A nanobody against the transcriptional regulator MraZ

The surface of MraZ that this nanobody covers consists mainly of a helical stretch near the target's C-terminus and the loop-rich tail that follows, with strands bordering one side. Acidic and hydrophobic side chains are interspersed across it. All structures and binding effects described here are computed, and none has been measured.

The target sequence is: MGRRFRGESHHKVDSKGRVSIPASFRRVLEASDPNWQPGDAPELVIVYGDHRRQYLECYTMEAIEEVDAKIAALPRGSKGRKILERIFNGQSLPTTVDETGRLVLPAKLRQKIDLDKEAFFIASGDTFQIWKPETYEEVEMAEAEKLMDELPDDFDPLEFLDGAGGA

The starting nanobody is: QVQLVESGGGLVQPGGSLRLSCAASGSIYIFLIMGWYRQAPGEQRESVASMNLKGKINYADSVKGRFTISRDNAKNTVALQMNSLKPEDTAVYYCHALAFRSGIINGYWGQGTQVTVSS

Modelled complex:
């Protein structure tokens, strides 16, 4: 069953950290929660513990349970398992989407990703990510520059396929 | 989606000048390369000039010293200053851009603008 997030969008963030999420993302949260029933607030887990990442990763209940199962399969007491438990259990926030389709991002999480008046949401399979828009653009630029560095000096741009909507 | 809009073509006498301009829409894309191609009747489309994201320029030998490409990455525009025009430069000039988004690269073409060099 492929219950996957799709798409990207920009959403305004108010002074209290409230932000609307895409309606389709709400539907995925509901569909990917074995305990959800009509009338319930959709649940998700926001993971913020990986200091190397400049975004928040948002898991469905099904997706986080799968992660928990994989962690539990590691040797008890191993360093790897302890690190993952700190990230996915300790440095994570269970939360909900309210009746108006909004998510409340606590100040701590907003500060971690330097979020201001606007958030960028993007699907990543069975999770989605919340970014400061400017940070996402910087990461995309770095990837584009890396890709340019890997191309031969004499490559032919016409070797790439034409995109939709081109004349 | 990316759209490229050219302007600046027209009719000019030999030895004259024209400046072509191309603006790319699609602010979510990074344009790795922007440039100009041309096609004369009965001939294959050929590269004229291009500039990559880092400012590296390539010119066709037939236009070196006469044409100058410039690019404004903030506005996603590319221009071609064409000086000392010759009848052989007569062609439809196309803007082309290589656009990057999330690991995917696609090429896009403008509709073309006619440049005619004739007395």
């Amino acid at each position: 069953m492929g219950r996957r997030f799709r798409g990207e969008s920009h959403h305004k963030v108010d002074s209290k950290g409230r932000v609307s999420i895409p309606a389709s993302f709400r539907r995925v949260l509901e569909a990917s929660d074995p305990n959800w029933q009509p009338g319930d607030a959709p649940e998700l887990v926001i993971v913020y513990g990986d200091h190397r990442r400049q975004y928040l990763e948002c898991y469905t209940m099904e997706a986080i349970e799968e992660v928990d199962a994989k962690i539990a399969a590691l040797p008890r007491g191993s360093k790897g398992r302890k690190i993952l438990e700190r990230i996915f259990n300790g440095q994570s926030l269970p939360t909900t989407v309210d009746e108006t389709g909004r998510l409340v991002l606590p100040a701590k999480l907003r500060q971690k990703i330097d979020l201001d008046k606007e958030a960028f949401f993007i699907a990543s399979g069975d999770t989605f990510q919340i970014w400061k828009p400017e940070t996402y653009e910087e990461v995309e630029m770095a990837e584009a520059e890396k890709l340019m560095d890997e191309l031969p000096d004499d490559f032919d741009p016409l070797e790439f396929l034409d995109g939709a909507g081109g004349a | 989606q990316v759209q490229l809009v050219e302007s600046g073509g027209g009719l000019v006498q030999p030895g004259g000048s024209l400046r072509l301009s191309c603006a790319a829409s699609g602010s979510i894309y990074i344009f790795l390369i922007m440039g100009w191609y041309r096609q004369a009747p009965g001939e294959q489309r050929e590269s004229v000039a291009s500039m990559n994201l880092k400012g590296k320029i390539n010119y066709a030998d037939s236009v070196k010293g006469r044409f100058t490409i410039s690019r404004d990455n903030a506005k996603n525009t590319v221009a071609l200053q064409m000086n000392s025009l010759k009848p052989e430069d007569t062609a439809v000039y196309y803007c082309h851009a290589l656009a990057f988004r999330s690991g995917i690269i696609n090429g896009y073409w403008g509709q073309g603008t006619q440049v005619t060099v004739s007395s």

Residues are numbered sequentially along each chain, rather than by an antibody scheme. Edits always refer to the binder, and each mutant is made from, and compared with, the best design so far.

What does I28L/I30R/L53Y/G107R do to the starting design? It is predicted to be severely damaging, and no reliable pose emerges. Originally, the binder's Ile30 and Leu53 rest against target Met141, while the binder's Gly107 pairs its backbone with target Leu161 and Gly163. Bulkier replacements may disturb these fits, but the blame cannot be assigned.

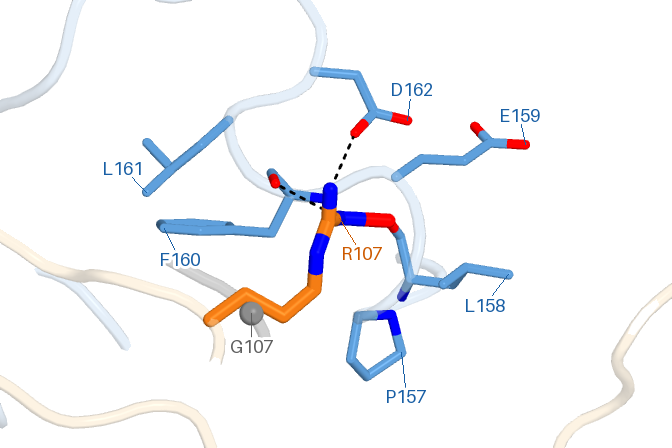
G107R is shown near target Pro157, Leu158, Phe160 and Leu161, with the old side chain gray, the new one orange and target residues blue. Throughout, dashed lines are the polar contacts of just the one model drawn; a bond that most other predictions lack is treated as absent in the text.

How does I28F/L32N/L53F/F100Y fare? Predicted affinity falls steeply, again without a dependable complex. The binder's Leu32 had covered target Ala144 and Met148, and its Phe100 had lain along the same helix. An amide and a hydroxyl could be costly against those nonpolar groups, though the other edits may matter too.

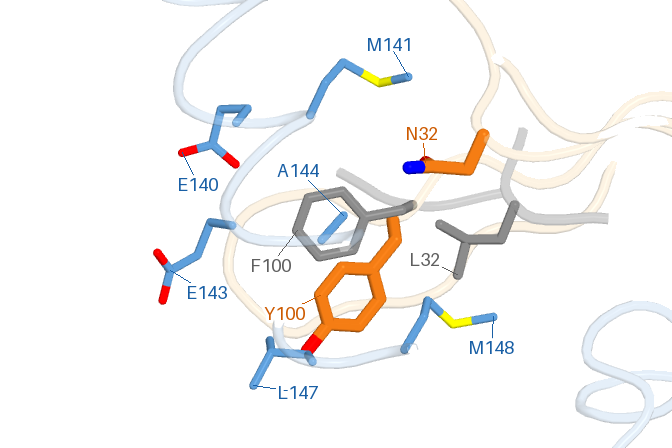
F100Y and L32N are shown with target Glu143, Ala144, Leu147 and Met148.

And the pair I30V/G107Q? It is predicted to impair binding greatly, leaving the pose uncertain. Valine shortens the binder side chain touching target Glu140, Met141 and Ala144, while glutamine adds one where the backbones meet. This mutant alone cannot separate the effects.

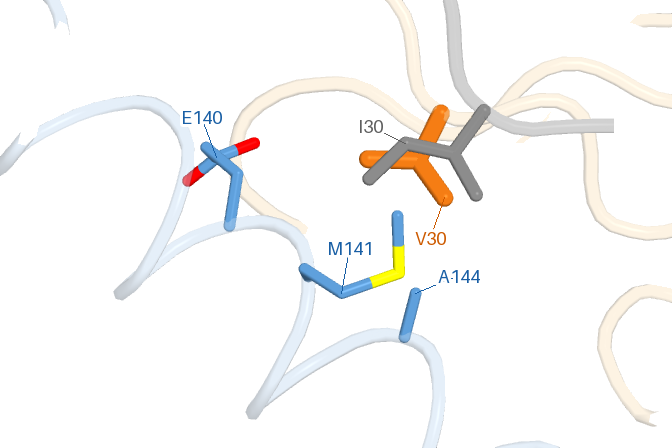
I30V is shown with target Glu140, Met141 and Ala144.

What follows from L32S/G107V? Predicted affinity drops sharply, and the binder has no settled placement. Serine offers little to target Met148 compared with leucine, and branched valine restricts a backbone that had bonded to the target's tail. Either could contribute.

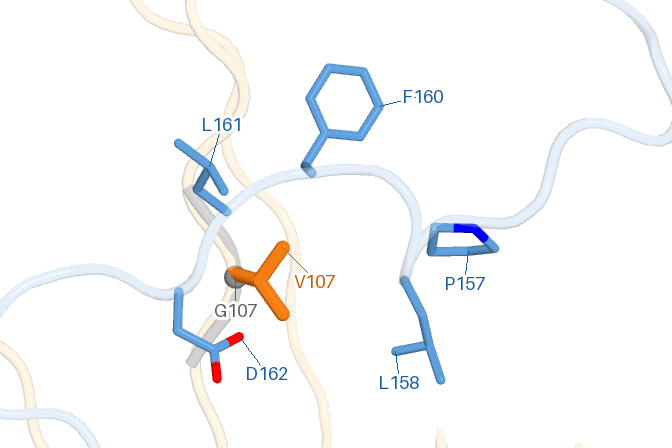
G107V, laid onto the earlier design's pose, is shown near target Leu158, Phe160 and Leu161.

What happens with I33E/Y108F? The pair is predicted to be tolerated, with essentially no change, and is not kept. The binder's Glu33 retains target Pro157 but loses Phe155, while its Phe108 stays on target Gly163 and adds Gly166. The tyrosine hydroxyl seems dispensable, although a gain and a loss could be cancelling.

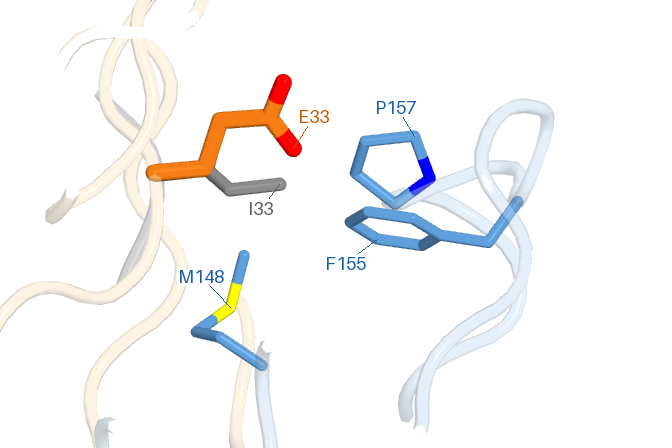
I33E is shown with target Met148, Phe155 and Pro157.

How does binding respond to H96A/S102T? Predicted affinity plainly falls. Binder position 96 trades target Leu158 for Leu161, and Thr102 keeps the backbone hydrogen bond to target Glu140 but loses serine's bond to target Tyr136. The binder's Phe100 also leaves Glu140. New framework contacts with target Leu161 apparently fail to compensate.

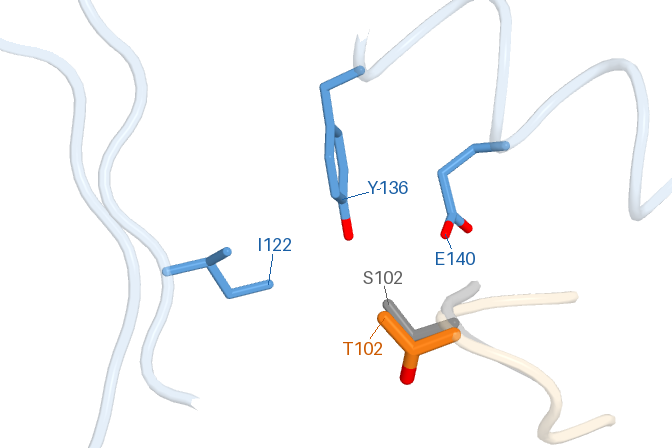
S102T is shown with target Ile122, Tyr136 and Glu140.

What about I28F/L53M/K56R/N106T? This mutant is predicted to be clearly advantageous and becomes the best design so far, carrying all its edits forward. The binder's Ile28 only grazed target Glu8, whereas Phe28 nestles among target His10, Phe120, Pro133, Tyr136 and Glu137, a largely ring-lined patch suited to an aromatic side chain.

The binder's Met53 shifts from target Met141 to Ala144 and Met148, and its Arg56 adds packing to the salt bridge with target Asp153. Its Thr106 touches target Asp162, giving up contacts with Leu161 and Gly163. New hydrogen bonds link binder Arg101, Ser102 and Trp109 to target Tyr136, Glu140 and Asp162, respectively. Phe28 is a plausible contributor, but it is not isolated here, and it did not rescue the earlier mutant containing it.

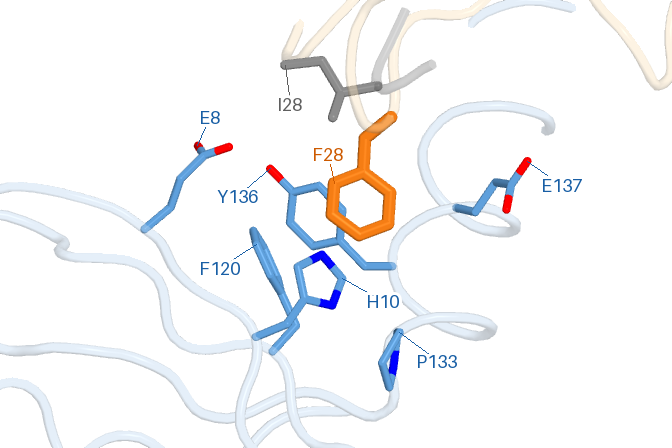
I28F is shown with target His10, Phe120, Pro133, Tyr136 and Glu137.

Where does F28D/L32N/G107L/Y108G lead? It is predicted to be very damaging, with no trustworthy pose. Aspartate replaces the binder's ring with a negative charge near target Glu8 and Glu137, which may repel it. The other edits simultaneously alter the binder's contacts with the helix and tail.

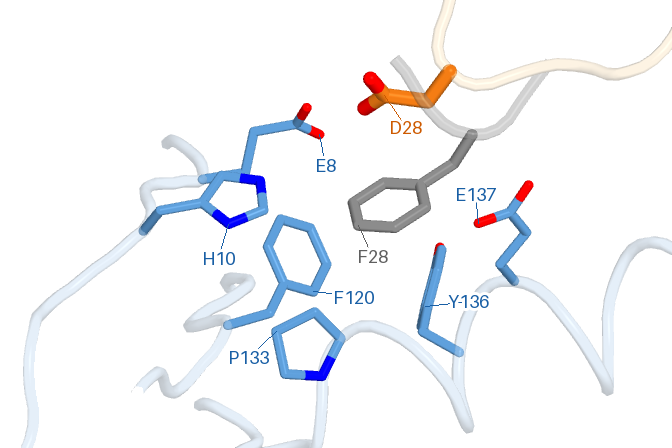
F28D, laid onto the earlier design's pose, is shown with target Glu8, His10, Phe120, Tyr136 and Glu137.

What is the effect of F28Y/Y108M? It is predicted to impair binding by a clear margin. The binder's Tyr28 merely brushes target Glu8 and His10, suggesting that the patch accommodates the added hydroxyl poorly. Its Met108 leaves target Gly163, and hydrogen bonds from binder Arg101 to target Tyr136 and binder Ser102 to target Glu140 disappear.

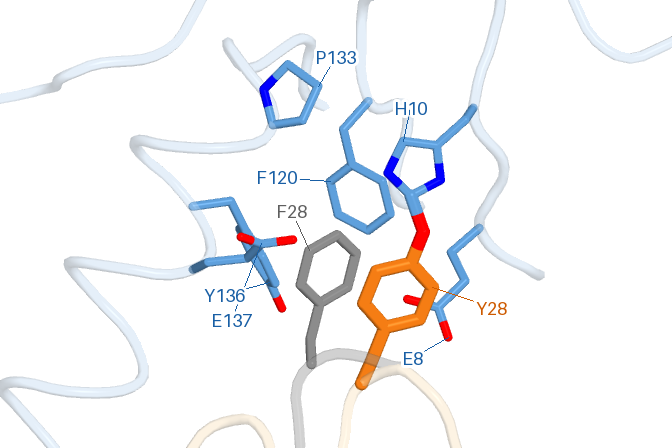
F28Y is shown with target Glu8, His10, Phe120 and Tyr136.

How does G107F/Y108H compare? Predicted affinity holds about level, so the edits are not adopted. The binder's Phe107 exchanges glycine's backbone bonds for packing against target Pro157, Leu158, Phe160 and Leu161. Its His108 makes no lasting contact, and binder His96, Leu98 and Thr106 each lose a partner. The hydrophobic gain may offset these losses, and bulk at 107 is evidently not forbidden.

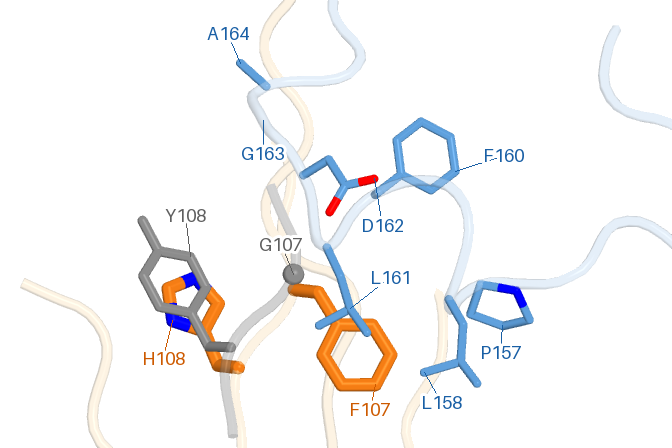
G107F and Y108H are shown along target Pro157, Leu158, Phe160, Leu161 and Gly163.

What comes of H96R/F100G/S102G/G107V? Predicted affinity falls a long way, and no convincing complex is modelled. The glycines remove the binder's ring from target Glu143, Ala144 and Leu147 and its hydroxyl from target Tyr136 and Glu140. They may also loosen CDR3, while arginine brings charge beside target Leu158.

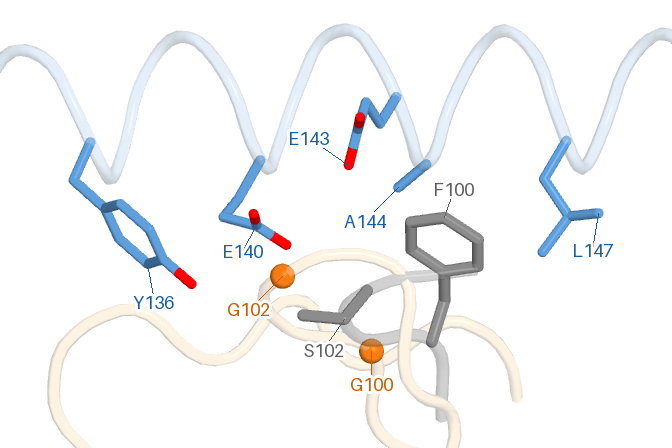
S102G and F100G are shown with target Tyr136, Glu140, Ala144 and Leu147.

What does I33V/I105L/G107E/Y108I bring? The combination is predicted to be highly damaging. The binder's Leu105 preserves contact with target Leu147 and Phe160, but its Val33 loses target Phe155, Glu107 touches target Leu161 without the backbone bonds, and Ile108 disengages. The binder's unedited Phe28 also loses target Pro133, Tyr136 and Glu137, suggesting a wider shift in the fit.

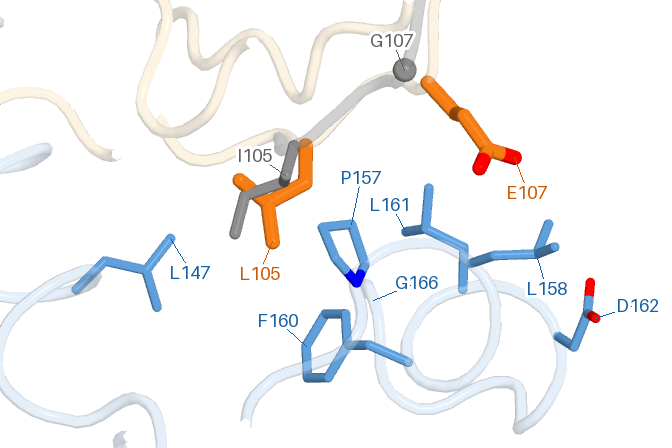
I105L and G107E are shown with target Leu147, Phe160, Leu161 and Asp162.

How about F28L/L32F/K54G/R101W? It is predicted to impair binding severely, with the pose left unresolved. The binder gives up the charges that paired Lys54 with target Asp149 and Arg101 with target Glu8, along with the ring at 28. Any of these losses could matter, as could the bulkier residue at 32.

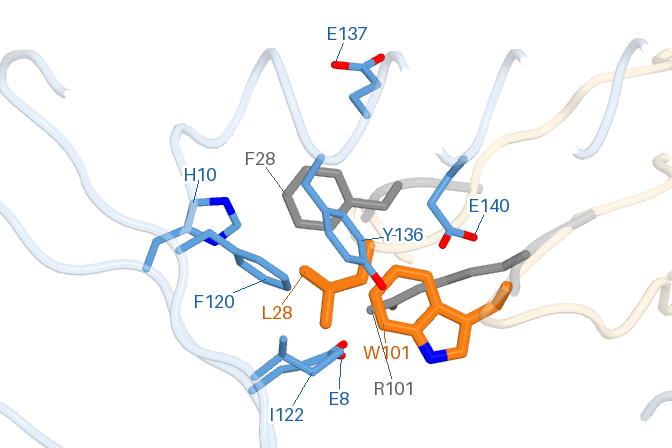
R101W and F28L are shown with target Glu8, His10, Phe120 and Tyr136.

What results from I30Y/K54R/R56K/S102T? Predicted affinity declines steeply, and no pose can be relied on. The binder's charges are conserved, but tyrosine may crowd the target helix around Met141 and Ala144. Thr102 also featured in an earlier decline in predicted affinity, so the cause remains open.

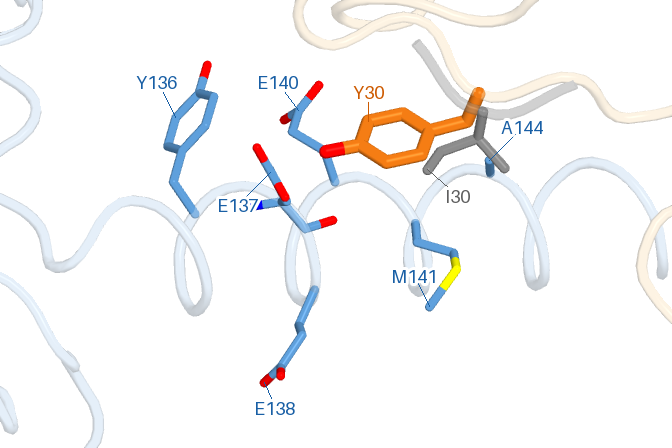
I30Y is shown with target Glu137, Glu140, Met141 and Ala144.

And what of I30V/G103R? It is predicted to improve binding plainly, and both edits pass into the new best design so far. The binder's Val30 keeps isoleucine's contacts with target Glu140, Met141 and Ala144. Its Gly103 had no stable partner, whereas Arg103 forms a salt bridge with target Glu143, the likelier source of the gain. In hindsight, glutamine looks the stronger suspect in I30V/G107Q, although the background differed.

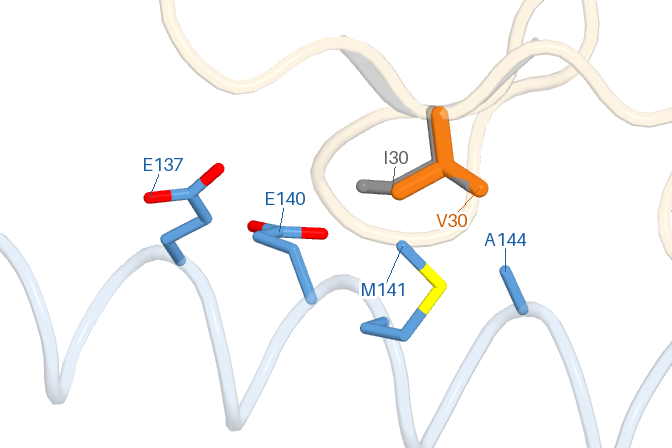
I30V is shown with target Glu137, Glu140, Met141 and Ala144.

How does the design take L32F/R101Y? The pair is predicted to be strongly damaging and yields no dependable pose. Tyrosine cannot replace the binder's salt bridge to target Glu8, and phenylalanine may fit poorly against target Ala144 and Met148. Neither position has been changed alone, so both explanations stand.

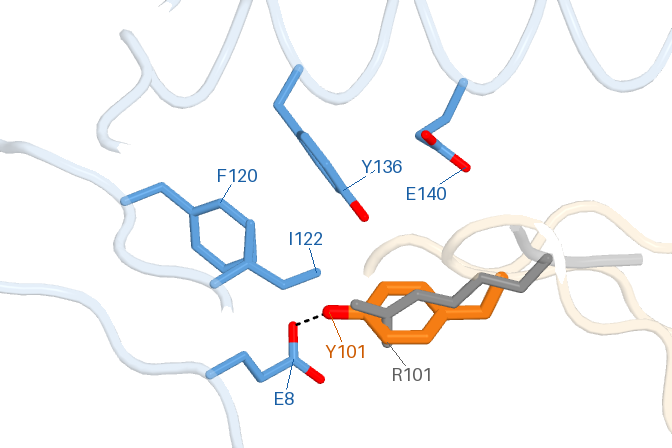
R101Y is shown with target Glu8, Phe120, Tyr136 and Glu140.

What happens with K54T/G107N? It is predicted to be tolerated, with no real gain, and is set aside. The binder's Thr54 loses the salt bridge to target Asp149. Its Asn107 retains the backbone pairing, adds hydrogen bonds to the backbone of target Pro157 and Phe160, and touches target Asp162. These additions may balance the loss, or the bridge may contribute little.

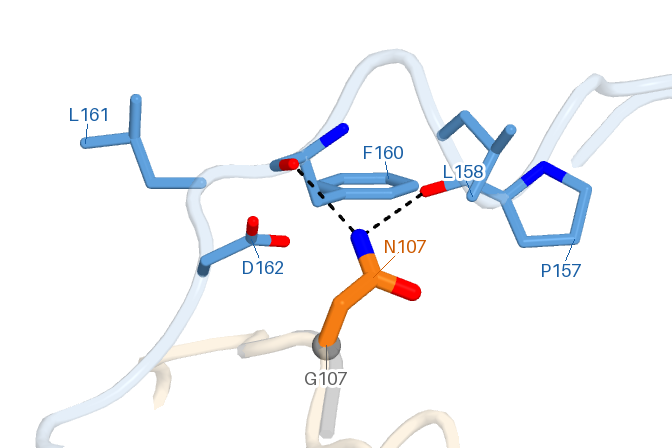
G107N is shown with target Pro157, Phe160, Leu161 and Asp162.

What does F28S/R56K/I105V/G107S do? Predicted affinity falls heavily. The binder's Ser28 only skims target Glu8, Lys56 lets go of target Asp153, Val105 loses target Leu147, and Ser107 lacks the backbone pairing. Hydrogen bonds to target Tyr136 and Glu140 also go, as they did with Tyr28, hinting that the binder's Phe28 helps position CDR3.

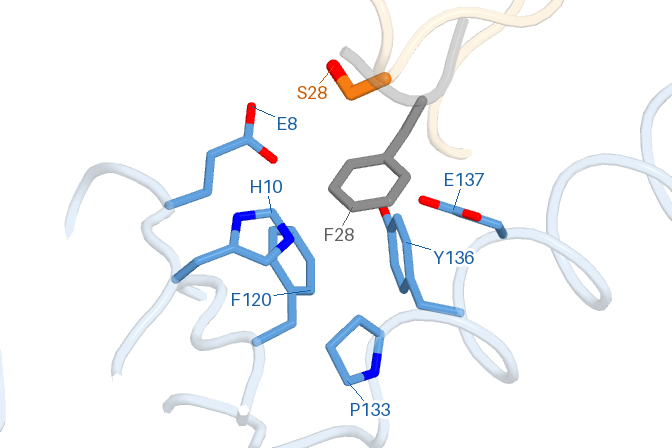
F28S is shown with target Glu8, His10, Phe120 and Tyr136.

The best design overall carries I28F/I30V/L53M/K56R/G103R/N106T. It is predicted to bind far better than the starting nanobody, although its modelled interface is only moderately certain.

Its sequence is: QVQLVESGGGLVQPGGSLRLSCAASGSFYVFLIMGWYRQAPGEQRESVASMNMKGRINYADSVKGRFTISRDNAKNTVALQMNSLKPEDTAVYYCHALAFRSRIITGYWGQGTQVTVSS

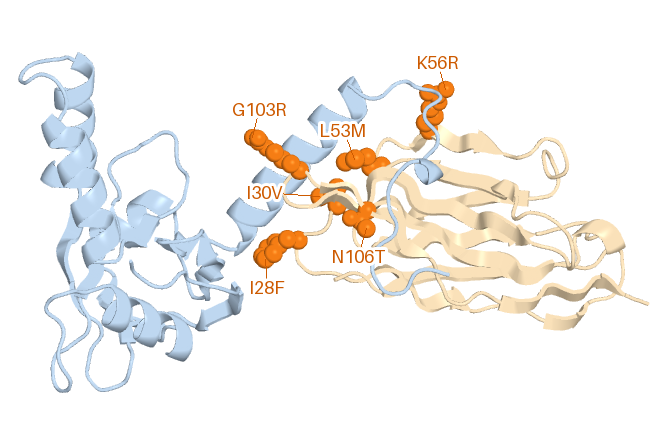
The whole final complex is shown with the target pale blue, the binder pale orange and side chains that differ from the start as orange spheres.

So what does this target want? The predictions favor phenylalanine at binder position 28, against the target patch around Phe120 and Tyr136. Along the target helix, they favor compact aliphatic side chains at binder positions 30 and 32, with Met53 and Phe100 alongside. The binder's Arg101, Arg103 and Arg56 suit target Glu8, Glu143 and Asp153, while its Ser102 supplies hydrogen bonds to target Glu140. On the target's tail, binder Leu98 and Ile105 provide hydrophobic packing, and Gly107 pairs backbones, though asparagine and phenylalanine there each appear in a tolerated mutant.

The predictions disfavor the other replacements tried for the binder's Phe28, Leu32, Phe100, Arg101 and Ser102, arginine or tyrosine at 30, and most substitutions at 107. Because every mutant combines edits, these preferences are inferences from recurring patterns.